The target is a NIPSNAP domain-containing protein from a Chloroflexota bacterium.

Target sequence: MAIVHRRTFFGKPGEGDKIIALLKQGEKLFIKFGMKYKARILSDYNSGRTDRIIWEWEVSSLGQLDADMEKAMKDPKAGAEFGAWFGKLTPLITHAEVDNLAVK

Starting nanobody, numbered sequentially along its chain: QVQLQESGGGLVAAGGSLRLSCAASGNSSPIYAMGWYRQAPGKERELVASIKILGELNYADSVKGRFTISRDNAKNTVYLAMASLKPEDTAVYYCAARQAVNWSSSHVRESEYDYWGQGTQVTVSS

The predicted pose of the binder on its target:
Amino acid sequence: MAIVHRRTFFGKPGEGDKIIALLKQGEKLFIKFGMKYKARILSDYNSGRTDRIIWEWEVSSLGQLDADMEKAMKDPKAGAEFGAWFGKLTPLITHAEVDNLAVK
Amino acid sequence: QVQLQESGGGLVAAGGSLRLSCAASGNSSPIYAMGWYRQAPGKERELVASIKILGELNYADSVKGRFTISRDNAKNTVYLAMASLKPEDTAVYYCAARQAVNWSSSHVRESEYDYWGQGTQVTVSS
């Protein structure tokens, strides 16, 4: 069963493009530490939800996703690099939401 | 080794507001999730609100629209802004924190929190 793991970032006014750039950097960071998934970044197209950015990963198992992250975080470099990336992203958003969606 | 210090509790009239703070110290790595739980006398401890390092929010239905959780990652501090307080909100409010990453979910189960504060009393009078 395929699962779409969706993160929606609710950007502060005007920050959408910066969020997109950081998510592209984040994809490279995740791949560096062994987490390569089919992914896409989506932004609003004429729906009036400016600065709302969606990041989707297609995974076969949420348990495996969490196990992959746990394995990656055993490397001290991963802790430092993810921490720095989190620190750049969080000031640009008001909040985020996670949805896990089964592909039918 | 992580220490949580709550502040901001007290006595307030119904309809009033309070702002709780919880500062974390002693951590050597980022704190992935922080949250507020509450326990009234004779009742089980229950989630009030939680926030993860990327801003993933979770609120109890009973407080949604009235309470706002927020987080200052640089200060390792979580806040709970409480508005439109009711006598039913009377409880000891506990801060909780988790260091381990839980990437796939928007929430953390109560049993997964690693550190707990001593609690701060909130009393809402009519």

All structures and binding outcomes here are predictions drawn from modelled interfaces, not measurements.

## Design 1: Y32A, L54Q, E56F

In the binder's CDR2 loop, Leu54 rests against target Phe86 and Leu89, and Glu56 forms a salt bridge with target Arg7. Tyr32, in CDR1, has no steady partner. With Y32A, L54Q and E56F, predicted affinity is much lower and no reliable pose emerges. Losing hydrophobic contact and a charge pair together may be responsible.

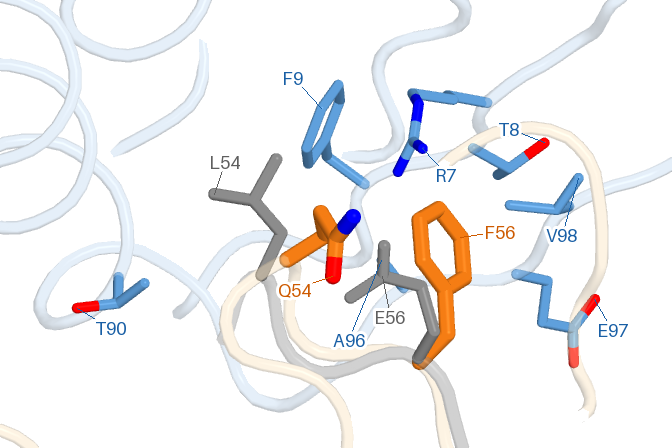
L54Q and E56F overlaid on the earlier pose near target Arg7, Thr90 and Val98, with old side chains gray, new ones orange and target residues blue. The close-ups each come from a single predicted structure, whose polar contacts are dashed; only those that persist from model to model count as bonds in the text.

## Design 2: K52R, N102F

Binder Lys52 lies near the similarly charged target Arg7, while Asn102 in CDR3 grazes target Asp66. K52R with N102F is predicted to destabilize the complex severely. Arg52 retains the unfavorable charge, and Phe102 finds no steady contact. Binder Gly55 and Trp103 lose backbone hydrogen bonds to target Ala96 and Arg7, respectively, suggesting that both loops are disturbed.

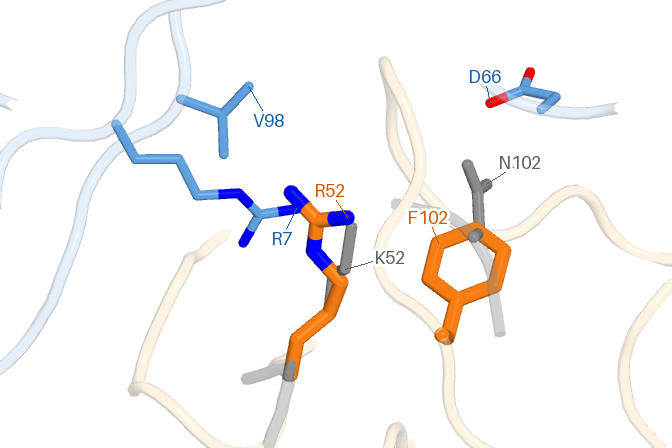
K52R and N102F with target Arg7, Asp66 and Val98.

## Design 3: L54F, W103V, S104D

L54F alters the binder's contact with target Phe86 and Leu89. W103V shrinks a tryptophan nestled among target Arg7, Phe30, Trp57, Leu65, Met69 and Phe86, and S104D replaces a serine hydrogen-bonded to target Asp66. The combination is predicted to be very damaging, with no dependable pose. Valine probably underfills the pocket, and aspartate may repel Asp66.

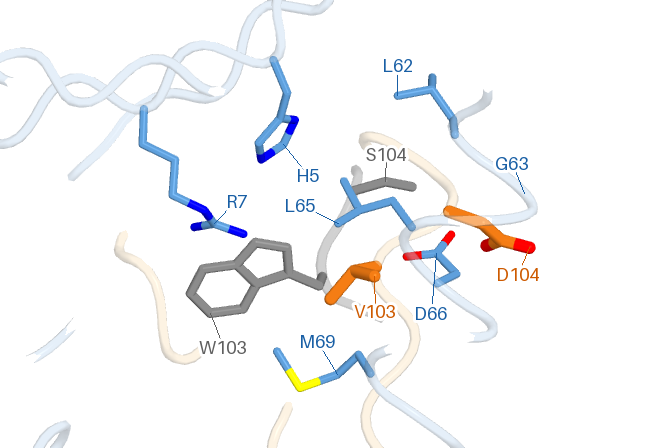
W103V and S104D overlaid on the earlier pose near target Arg7, Leu65, Asp66 and Met69.

## Design 4: E56L

E56L alone removes the binder's salt bridge to target Arg7. Predicted affinity is far lower, and the binder cannot be placed with confidence. In this setting, leucine apparently fails to make up for the lost charge pair.

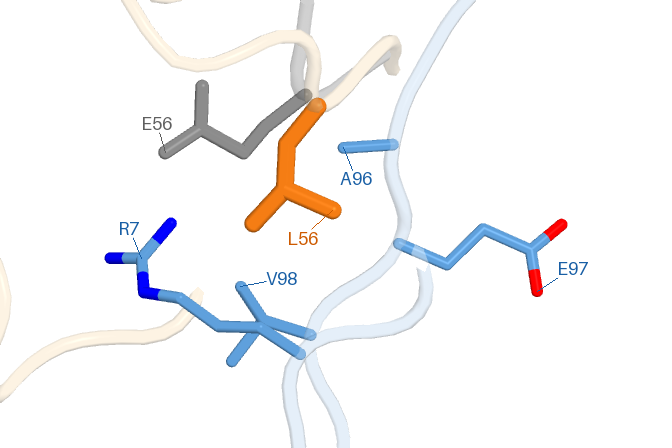
E56L overlaid on the earlier pose beside target Arg7, Ala96, Glu97 and Val98.

## Design 5: Y32I, S104G

Y32I changes a binder residue with no steady contact. S104G strips a serine that touches target Leu62 and hydrogen-bonds to target Asp66 and Asn100. The modelled interface deteriorates. Ile32 remains unengaged, and the binder shifts, with Gly104 bonding to the backbone of target Glu70 instead. The serine may help hold CDR3 in position.

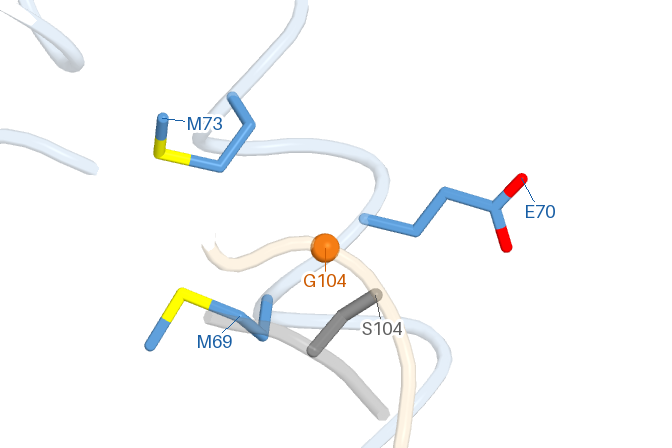
S104G near target Met69, Glu70 and Met73, with the old binder overlaid on the new pose.

## Design 6: V101L, S106P

In CDR3, Val101 leans on target Met69 and Met73, and Ser106 on target Val98. V101L and S106P together are predicted to stabilize the complex, and this becomes the working design. The partners are unchanged, so the contacts do not explain the gain. Leucine may fit the methionines more snugly, or proline may stiffen the loop.

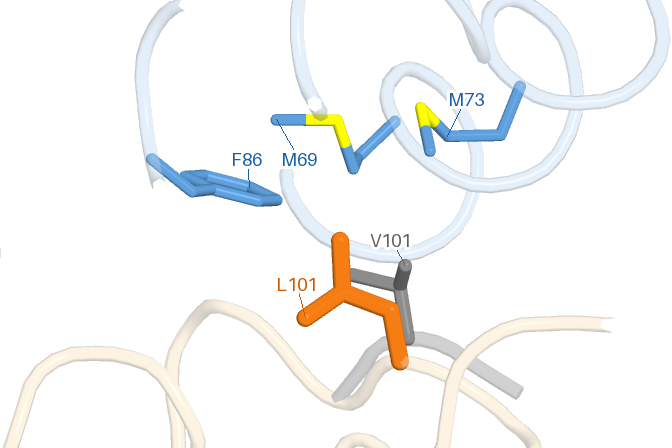
V101L with target Met69, Met73 and Phe86.

## Design 7: E56I, S104Q

E56I gives up the salt bridge to target Arg7, and S104Q enlarges the binder serine bonded to target Asp66. The pair is predicted to be highly harmful, leaving no trustworthy pose. Glutamine is still polar, but may be too long to reproduce the serine's bonds.

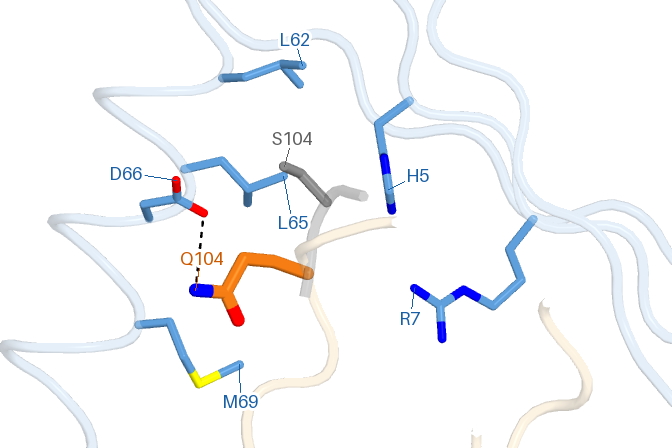
S104Q among target His5, Leu62, Leu65 and Asp66.

## Design 8: L54R, E56F, L57Y

L54R, E56F and L57Y replace the CDR2 residues that meet target Phe86, Arg7 and His95, respectively. Predicted affinity is drastically lower, and the pose is unresolved. Adding a positive charge while removing a negative one probably suits the surroundings of Arg7 poorly.

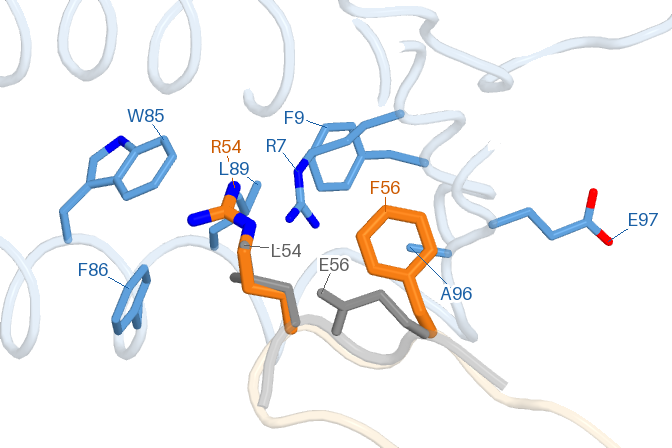
L54R and E56F overlaid on the earlier pose near target Arg7, Phe86 and Glu97.

## Design 9: L57I, N102F

Binder Leu57 lies against target His95, and Asn102 only brushes target Asp66. With L57I and N102F, the modelled interface deteriorates sharply. Phe102 sits against Asp66, but Ile57 loses His95, and binder Gly55 loses its bond to target Ala96. The new aromatic contact seems a poor exchange for CDR2's hold on this strand.

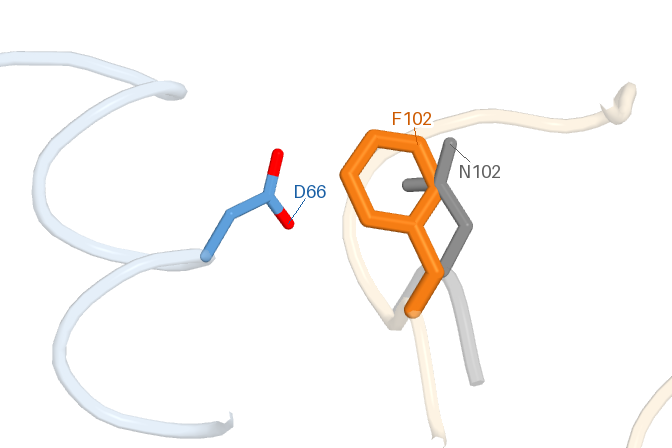
N102F beside target Asp66.

## Design 10: I53V, E56V, S104L

I53V shortens a binder residue touching target Phe86, while E56V and S104L remove the polar side chains paired with target Arg7 and Asp66. These edits are predicted to destabilize the complex greatly, and no convincing pose appears. The hydrophobic replacements cannot supply those polar interactions, which may explain the loss.

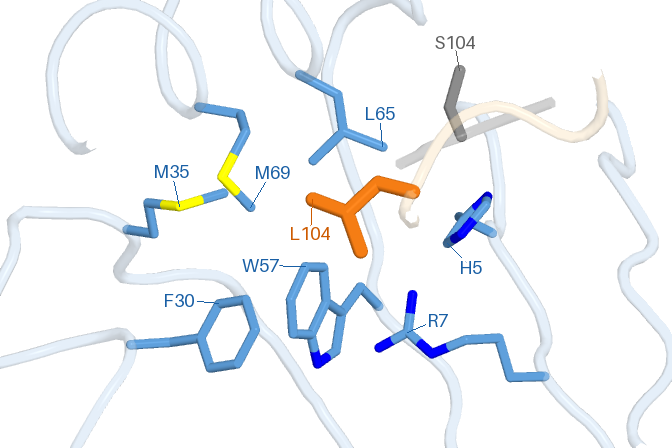
S104L near target His5, Arg7, Trp57 and Leu65.

## Design 11: L57S, L101R

L57S and L101R replace binder leucines resting on target His95 and on target Met69 and Met73, respectively. Predicted affinity ends up much lower, without a credible pose. Serine offers little packing surface, and arginine's charge probably sits badly against methionines.

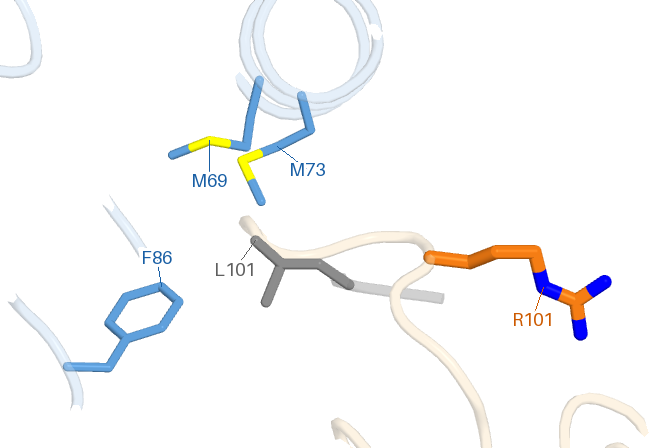
L101R overlaid on the earlier pose near target Met69, Met73 and Phe86.

## Design 12: N102Y

N102Y by itself enlarges the binder residue that skims target Asp66. It is predicted to be strongly damaging. Tyr102 lies against Asp66, and CDR2 gains contacts too, so the contacts do not account for the result. Like the phenylalanine designs, it suggests that a bulky ring suits this position poorly.

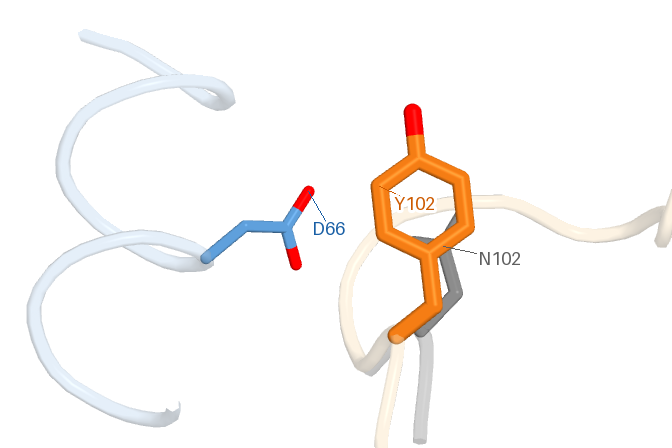
N102Y beside target Asp66.

## Design 13: L54R

L54R, now alone, replaces the binder leucine against target Phe86. The edit is predicted to be very harmful, and the pose becomes uncertain. A long, charged side chain probably fits poorly on a hydrophobic patch close to target Arg7.

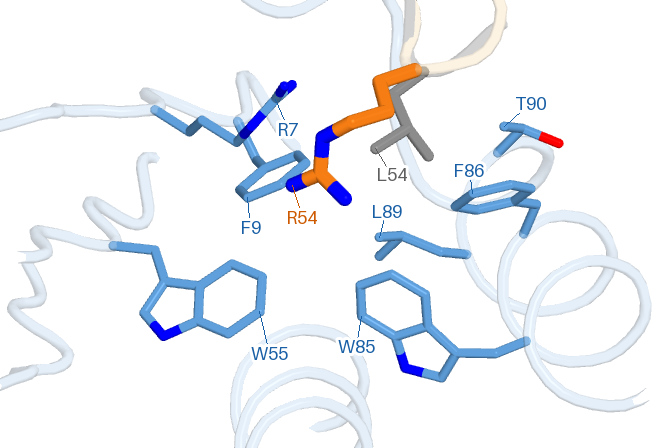
L54R overlaid on the earlier pose near target Arg7, Trp85, Phe86 and Leu89.

## Design 14: G55A, E56R

G55A adds a methyl group where the binder backbone bonds to target Ala96, and E56R reverses the charge paired with target Arg7. The modelled interface deteriorates badly. Arg56 takes over the Ala96 bond and forms a salt bridge with target Glu97, while Ala55 makes only glancing contact and binder Leu57 leaves target His95. CDR2 seems to slip along the strand.

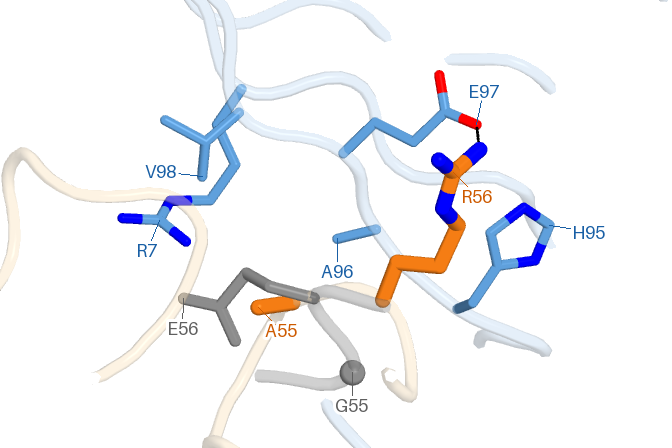
G55A and E56R with target Arg7, His95, Ala96 and Glu97.

## Design 15: Y32F, L54T, P106L

Binder Tyr32 grazes target Met73 and Phe86, Leu54 rests on Phe86, and Pro106 meets target Val98. Y32F, L54T and P106L leave predicted affinity far lower, with no settled pose. Threonine may cover Phe86 poorly, though the other edits could share the blame.

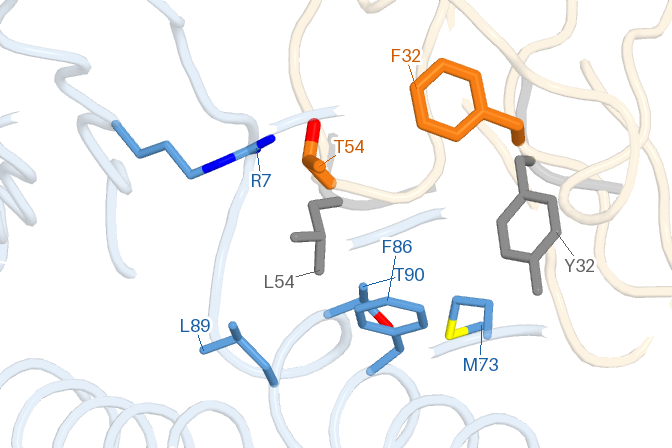
L54T and Y32F overlaid on the earlier pose near target Met73, Phe86 and Leu89.

## Design 16: N102R, S104Y, P106A

N102R and S104Y enlarge the CDR3 residues by target Asp66, and P106A trims the one on target Val98. Together they are predicted to destabilize the complex substantially. Arg102 forms a salt bridge with Asp66, and Tyr104 lies against Asp66 and target Leu65, but the serine's hydrogen bonds and the Val98 contact vanish. The added bulk may disrupt the loop's fit.

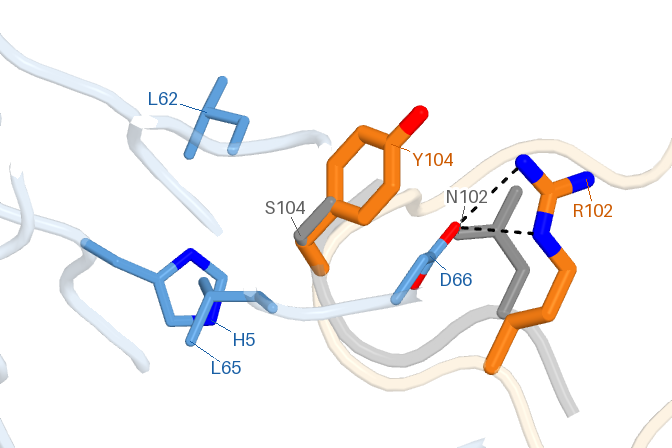
S104Y and N102R with target Leu62, Leu65 and Asp66.

## Design 17: G55L

G55L gives a side chain to the binder glycine whose backbone bonds to target Ala96. Predicted affinity is higher, and the edit joins V101L and S106P in the working design. Leu55 keeps the bond and reaches target Thr90 and Ile93. It probably covers nonpolar surface that glycine, and the earlier alanine, could not reach.

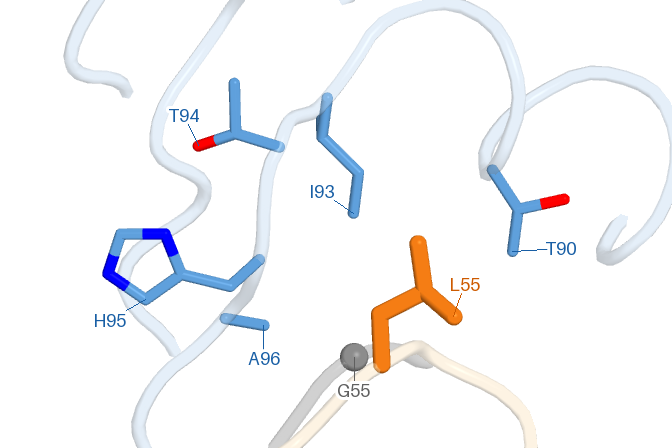
G55L with target Thr90, Ile93, His95 and Ala96.

## Design 18: E56L, R98A, S105R

E56L again removes the salt bridge to target Arg7. R98A changes a CDR3 residue with no steady contact, and S105R one that brushes target Val98. The set is predicted to be advantageous and is kept. Leu56 lies along target Ala96, Glu97 and Val98, and the backbones of binder Leu101 and Asn102 bond to target Glu70. Ala98 and Arg105 gain no contacts.

Unlike in Design 4, leucine is accommodated at position 56, perhaps because Leu55 now steadies the loop. Several other residues also differ, so no single edit earns the credit.

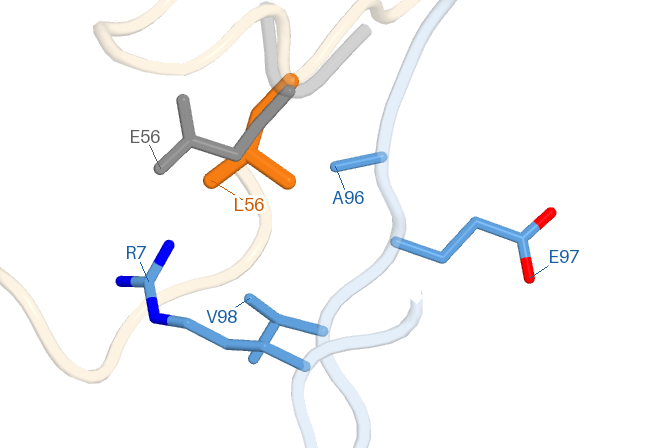
E56L with target Arg7, Ala96, Glu97 and Val98.

## What the predictions favor

The best design carries G55L, E56L, R98A, V101L, S105R and S106P. Its modelled interface is confident, and its predicted affinity is much higher than at the start.

Final sequence: QVQLQESGGGLVAAGGSLRLSCAASGNSSPIYAMGWYRQAPGKERELVASIKILLLLNYADSVKGRFTISRDNAKNTVYLAMASLKPEDTAVYYCAAAQALNWSRPHVRESEYDYWGQGTQVTVSS

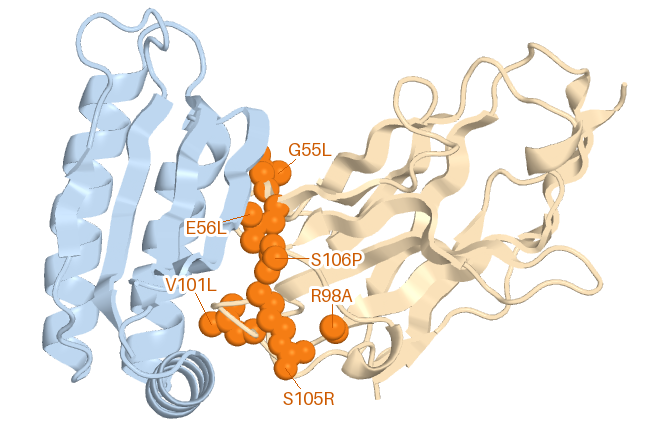
The final complex, with the target pale blue, the binder pale orange and side chains changed from the start as orange spheres.

In CDR3, the predictions favor a large aromatic, Trp103, in the pocket lined by target Phe30, Trp57, Leu65, Met69 and Phe86. Beside it they favor a small hydrogen-bonding Ser104 at target Asp66 and a compact Asn102. Leu101 against target Met69 and Pro106 against target Val98 are favored as a pair. Trp103 and Ser104 were only changed alongside other edits, so their importance rests partly on their contacts.

In CDR2, the predictions favor aliphatic side chains: Ile53 and Leu54 at target Phe86, Leu55 at Thr90 and Ile93, and Leu57 at His95, with the backbone bond from position 55 to target Ala96 preserved. Position 56 depends on context, taking glutamate for target Arg7, or leucine along the strand in the final combination.

They disfavor arginine at binder position 54, bulky residues at 102, replacing Ser104, and new contacts that come at the cost of CDR2's alignment with the target strand.